The target is a DUF4468 domain-containing protein from Bizionia. Its binding site consists mainly of helices and neighboring loops, and the binder is a nanobody.

Target sequence: MKKTKQLLFAITALITLNLFSQDISIHNNIALVNGKEYVSINKKKSDEYSISSLKTNEKNIVVKTNKRFNTYKNEYVLLPTVTFVDLNKTWDFETESITNEKDVIRFIYNLKIVSLSGEVNKEMALEYYDYFEKQSKTQSQN

Starting nanobody: EVQLVESGGGLVQAGGSLRLSCVASGITLSKRVMAWYRQPPGNERDWVATILGSHVNYADSVKGRFTVSRDNAKNTLYLQMNSLEPEDTATYYCWDFYGNIWGQGTLVTVSS

In silico complex, binder last:
């Protein structure tokens, strides 16, 4: 009885914690979001990987990790550059909250830039690209 | 210490309205890409809307019924929900894109 109540309490606590954060995992070059297969990841180099649709095998996104100067920290940091292949548009992330493969997966999933079937929503991708480009230019002029 | 705190959830009859608030501390909302998500009971977290600058993108299921706004003086993001339906029942979360910060959520229950 005590053991059963402790186990039930621990399971409930784990479920509650998972409700506040998305579970992103990568197994056998497949990214899963909350246990569901989402996209495939193919590493070509130590600093470069691609993200492809599982349905079509089309390479939709190329990610390269670059050394960039962070003006707030007054130091260089390693941050990803994301290129949307069909749009020929490149995003530079300027936050250390988006640094690894899981962070990029969370980004494209949460903003609905890449659908559950692994296809790029070109309209949303361009809208966010235009917004981020405008913000980057405004910050650099300030 | 960045924190987002949602409030304004509750029980409302179908066809009714609610306004949710997300109060931020440790960041300045006016310069952030922010979003509203919702998690229906027993289901995955669904995107509701994203505000980027002065532009707001809405999920098709809420377009025309929900409105996102922010009050920069109060550092608060709002979700005005009108014409509520039982399918809108969920825990609602605000999200800061750049910080990858989620609030603890506020429960909205729409009774038929």

All structures here are modeled, so read every effect on binding as a prediction, not a measurement. Numbering is sequential along each chain. Mutations are always in the binder, and "the parent" is the best design so far.

## Candidate 1

Q: In CDR2, L52 rests against target Y128 and Y131, and G53 grazes Y131. In CDR3, Y98 contacts target T95, S97 and F132. Is L52Q/G53W/Y98L predicted to be beneficial, detrimental or neutral?

A: Detrimental. No reliable pose emerges, so contacts cannot show which mutation is responsible.

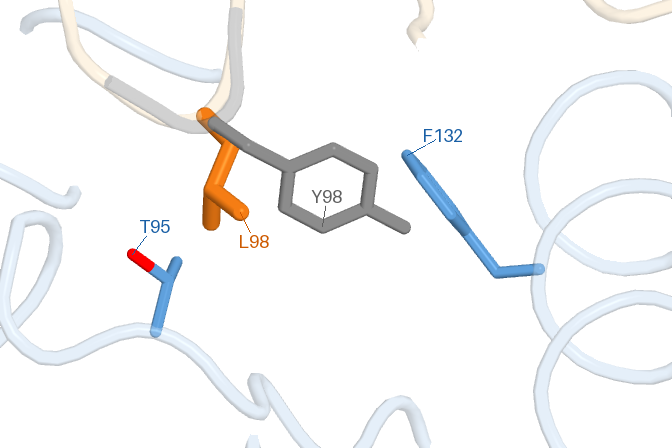
Y98L on the parent's pose, with the old side chain gray, the new one orange, and target T95 and F132 blue. Throughout, dashed lines are the polar contacts of just the one model drawn; only those that persist from model to model count as bonds in the text.

## Candidate 2

Q: K31 in CDR1 brushes target Y131 and Q135. Is K31N predicted to hold on as well as the parent?

A: Yes, about as well. N31 still skims Q135, suggesting that neither side chain contributes much. The parent stays.

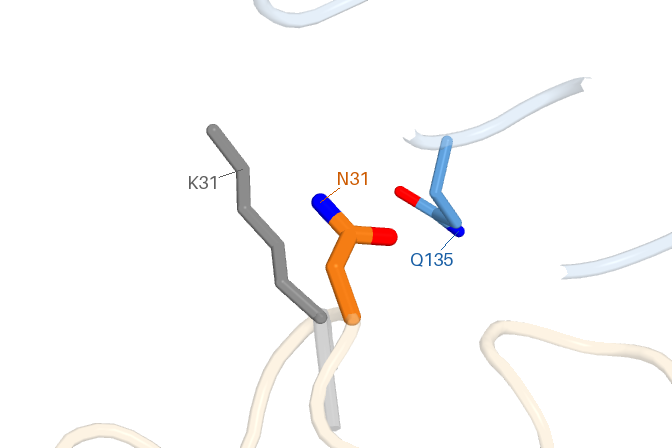
K31N beside target Q135.

## Candidate 3

Q: N57 in CDR2 hydrogen-bonds to target E127. Is N57L worth pursuing for binding?

A: Yes, predicted binding is far better, and this becomes the parent. L57 trades the hydrogen bond for packing against target M124, E127 and Y128, probably burying their nonpolar surfaces. Elsewhere, binder F97 gains contact with target T95, while binder Y98 loses target F132.

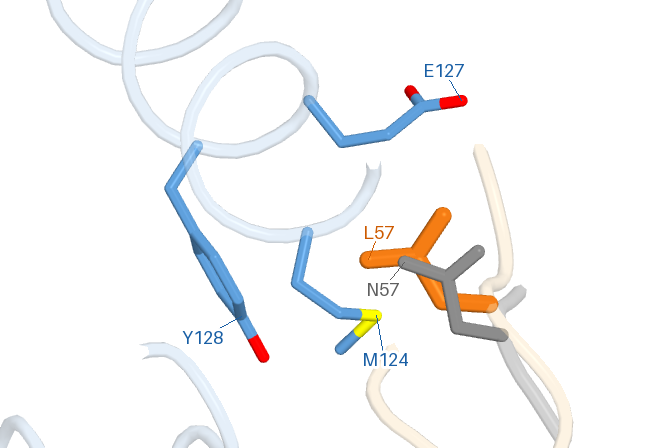
N57L with target M124, E127 and Y128.

## Candidate 4

Q: L57 now nestles against target M124, E127 and Y128. Judge L57W: does predicted binding drop?

A: Yes, sharply, and the model cannot place the binder with confidence. Tryptophan is also hydrophobic but may be too bulky here. L57 stays.

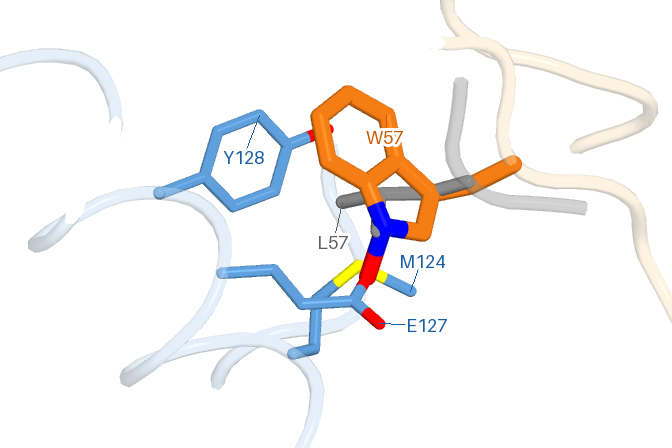
L57W with target M124, E127 and Y128.

## Candidate 5

Q: T50 in CDR2 packs against target Y128 and hydrogen-bonds to it. Which prediction fits T50E: beneficial, detrimental or neutral?

A: Strongly detrimental, with no dependable pose. A longer, charged side chain is probably costly to bury beside the tyrosine.

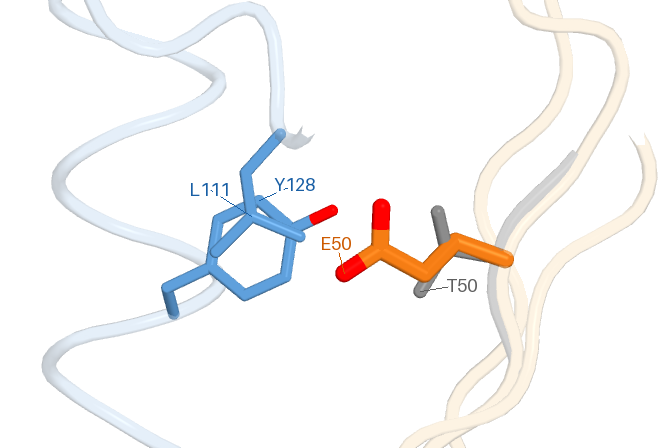
T50E on the parent's pose, with target L111 and Y128.

## Candidate 6

Q: In CDR1, the K31 backbone hydrogen-bonds to target Y131, and V33 touches Y131 and F132. In CDR2, H55 hydrogen-bonds to target E127. Is K31N/V33L/H55R expected to hold on as well as before?

A: Yes, and even better, so all three carry forward. N31 keeps the backbone bond. L33 additionally reaches target Y128 and bonds to Y131 through its backbone. R55 forms a salt bridge with target E127, which binder L52 now also touches. Since K31N alone is neutral, fuller packing and charge pairing are the likelier causes, though neither is isolated.

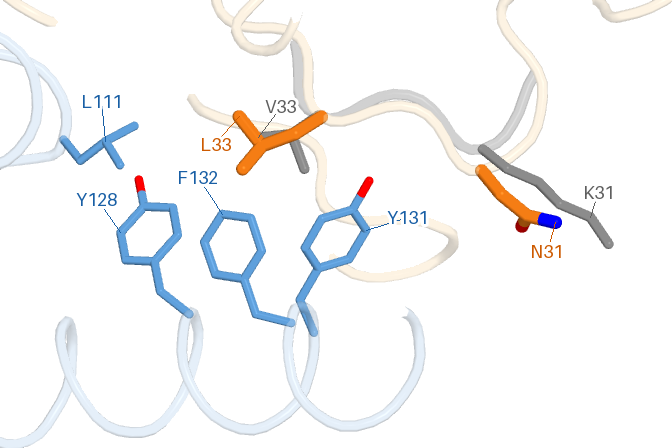
V33L and K31N with target L111, Y128, Y131 and F132.

## Candidate 7

Q: L52 lies against target E127, Y128 and Y131. In CDR3, F97 contacts target F93, T95, F107, L111 and F132, Y98 runs along target E94 to E96, and G99 grazes target S97. Is L52F/F97L/Y98H/G99K worth pursuing?

A: Yes, it is predicted to bind better and becomes the parent. F52 keeps the same partners, and L97 packs against target I98 and F132, with a backbone bond to S97. H98 hydrogen-bonds to target Y131 and, through backbone bonds, to T95 and S97. Salt bridges join binder K99 to target E96 and binder D46 to target K112. Better polar pairing may explain the gain, but the credit belongs to the set.

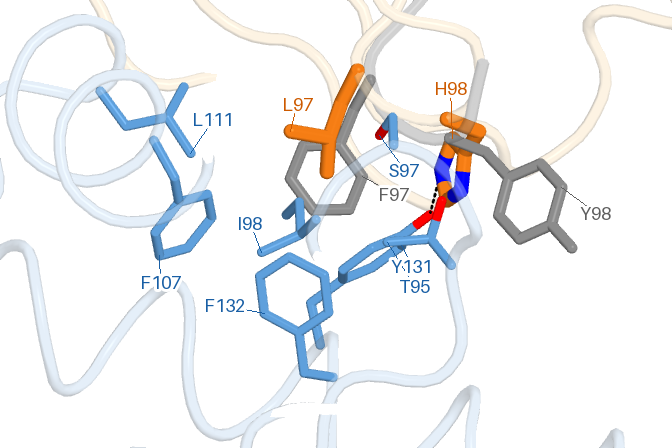
F97L and Y98H with target T95, S97, I98, Y131 and F132.

## Candidate 8

Q: L33 packs among target L111, Y128, Y131 and F132, and F52 against E127, Y128 and Y131. L97 contacts target S97, I98 and F132, while H98 bonds to T95, S97 and Y131. Does modeled binding drop with L33V/F52L/L97F/H98F?

A: Yes, it drops. V33 retains only its packing with target Y131, and F98 lacks histidine's hydrogen bond to that residue. These losses plausibly outweigh the broader packing of F97.

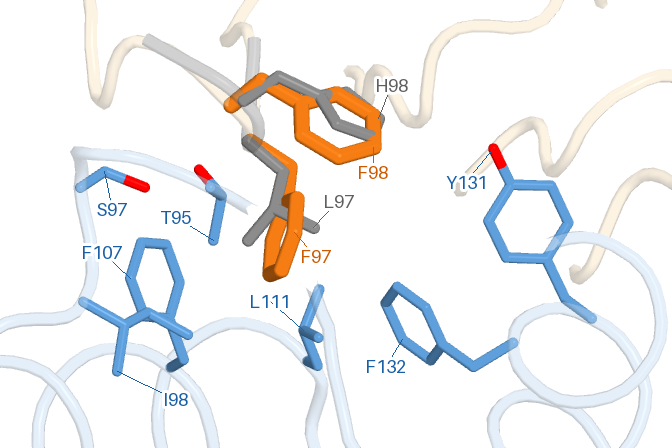
L97F and H98F with target T95, I98, F107, Y131 and F132.

## Candidate 9

Q: N100 in CDR3 leans on target R106 and hydrogen-bonds to it. Is the predicted effect of N100R beneficial, detrimental or neutral?

A: Detrimental. R100 gains a salt bridge to target D103 and a bond to the S97 backbone, but sits near the positive R106. Binder H98 also loses its bonds to target T95 and Y131. Repulsion and a disturbed loop probably cost more than the new contacts return.

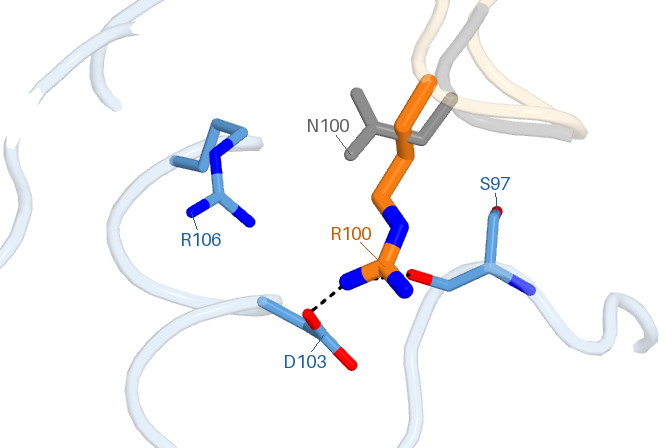
N100R with target S97, D103 and R106.

## Candidate 10

Q: L33 sits among target L111, Y128, Y131 and F132, T50 bonds to target Y128, and R55 pairs with target E127. Is L33H/T50I/R55L predicted to hold on as well as the parent?

A: No, far less well, and no trustworthy pose results. The set puts a polar ring into a nonpolar patch and removes a hydroxyl and a charge, any of which could hurt.

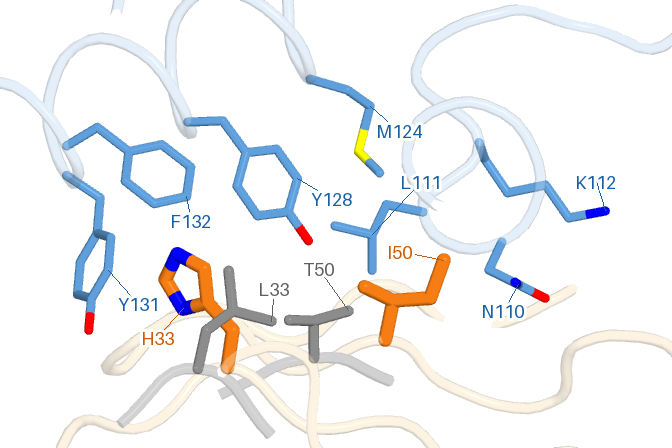
L33H and T50I with target L111, Y128, Y131 and F132.

## Candidate 11

Q: F52 and L57 together cover target M124, E127, Y128 and Y131, while G53 skims Y131. L97 packs against target I98 and F132. Is F52W/G53L/L57Y/L97F worth pursuing?

A: No, computed binding is far worse. The pose shifts, with W52 reaching target D130 and F97 adding T95 and F107. However, Y57 keeps only target E127, and binder L33 loses target L111 and F132. The added bulk may push the binder off its seat.

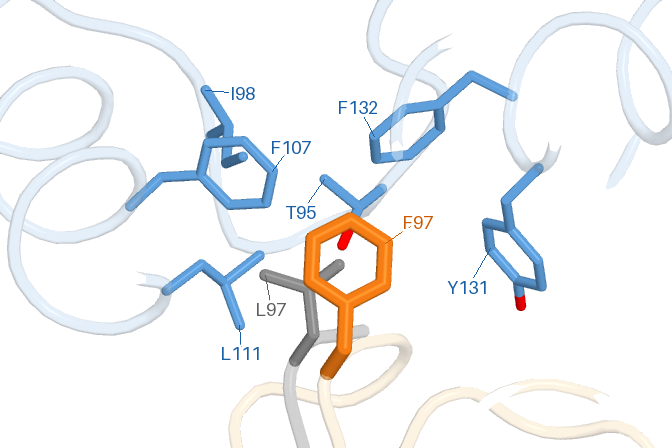
L97F with target T95, I98, F107 and F132.

## Candidate 12

Q: N31 makes a backbone bond to target Y131, which G53 lightly touches. In CDR3, W95 rests on target N110 and L111, and K99 pairs with target E96. Judge N31A/G53I/W95E/K99R: does predicted binding drop?

A: Yes, steeply, leaving no convincing pose. Replacing the large W95 ring with a charge is a plausible cause, but it is not tested alone.

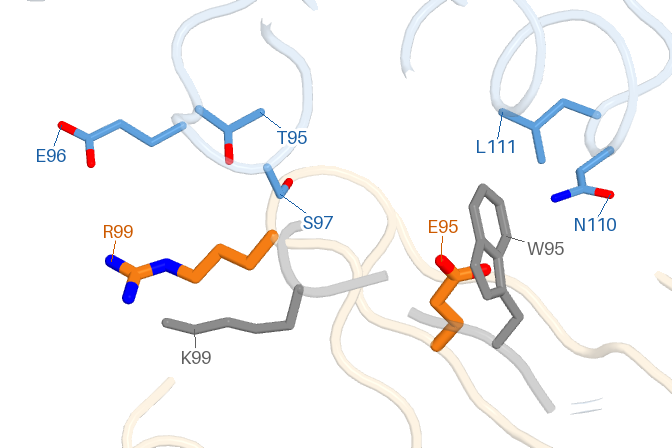
K99R and W95E with target E96, N110 and L111.

## Candidate 13

Q: In CDR1, N31 bonds to target Y131, R32 brushes it, and L33 fits among target L111, Y128, Y131 and F132. Is N31S/R32N/L33N predicted to be beneficial, detrimental or neutral?

A: Highly detrimental. S31 and N32 make no lasting contact, and N33 touches only target Y131. Binder L97 loses its contacts too, suggesting that nonpolar packing by CDR1 helps seat CDR3.

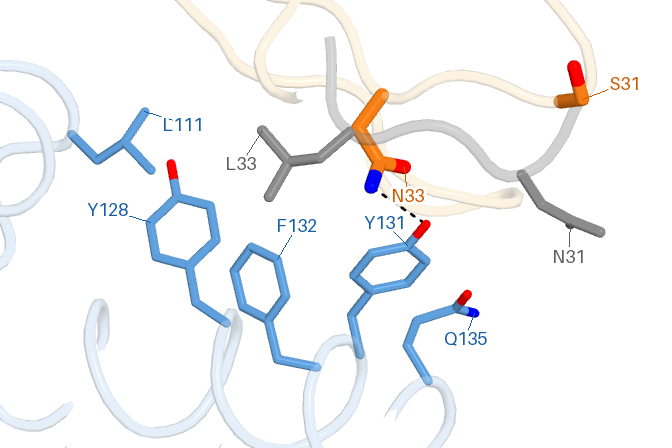
L33N and N31S with target L111, Y128, Y131 and F132.

## Candidate 14

Q: N31, T50 and N100 hydrogen-bond to target Y131, Y128 and R106, respectively, while L33 spans target L111 and the nearby aromatic rings. Is N31F/L33V/T50A/N100S expected to hold on as well as before?

A: No, much less well. F31 and S100 preserve their bonds, but the pose shifts, V33 touches only target L111, and A50 loses the bond to Y128. The smaller residues at 33 and 50 probably leave the interface underfilled.

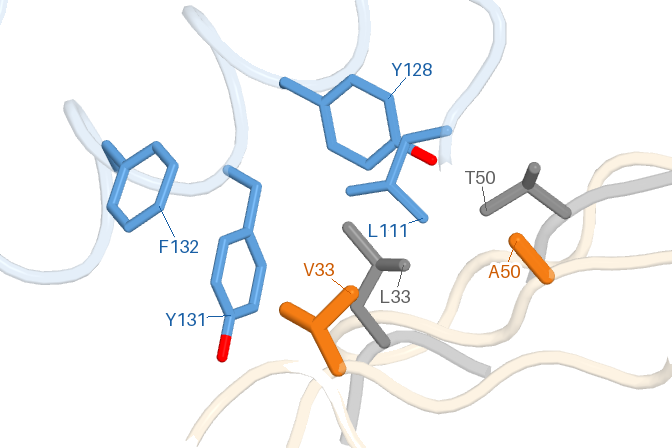
L33V and T50A with target L111, Y128, Y131 and F132.

## Candidate 15

Q: T50 bonds to target Y128, F52 covers target E127, Y128 and Y131, and G53 grazes Y131. Is T50I/F52E/G53R worth pursuing?

A: No, predicted binding is far weaker. The binder adopts a different pose, with I50 on target L111, E52 on target F93 to T95, and R53 on target Y72 and E94. CDR2 apparently no longer suits the helix it covered.

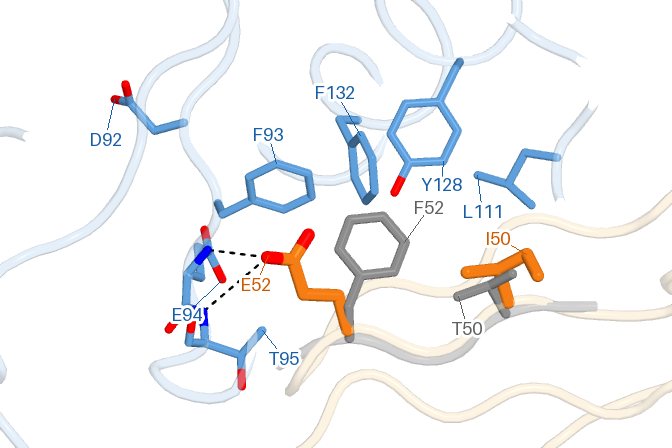
F52E and T50I, with the parent overlaid on the candidate's pose, near target F93, E94, T95, L111 and Y128.

## What the target wants

The best design is candidate 7, which carries K31N/V33L/L52F/H55R/N57L/F97L/Y98H/G99K and is predicted to bind far better than the start.

Final sequence: EVQLVESGGGLVQAGGSLRLSCVASGITLSNRLMAWYRQPPGNERDWVATIFGSRVLYADSVKGRFTVSRDNAKNTLYLQMNSLEPEDTATYYCWDLHKNIWGQGTLVTVSS

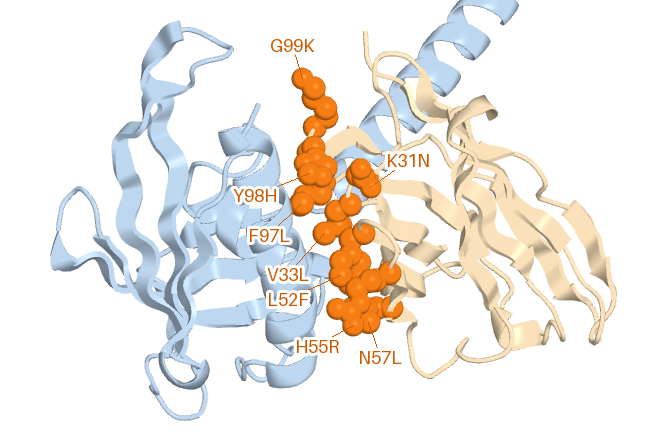
The final complex, with the target pale blue, the binder pale orange, and side chains that differ from the start as orange spheres.

The predictions favor well-fitted nonpolar side chains over target L111, M124, Y128, Y131 and F132. Leucine at binder position 57 has the clearest support, while L33, F52 and L97 are supported only in combinations. Binder W47 and W95 extend the packing, and the small T50 supplies a hydrogen bond to target Y128.

Around this core, the models favor complementary polar groups. Binder R55 and K99 meet target E127 and E96, and binder E44 and D46 meet target K36 and K112. Binder Y37, H98 and N100 hydrogen-bond to target N110, Y131 and R106, respectively.

The predictions disfavor tryptophan at binder position 57, glutamate at 50, and arginine at 100 beside target R106. Combined mutations also caution against making position 33 smaller or polar, crowding CDR2, or putting a negative charge at 52 or 95.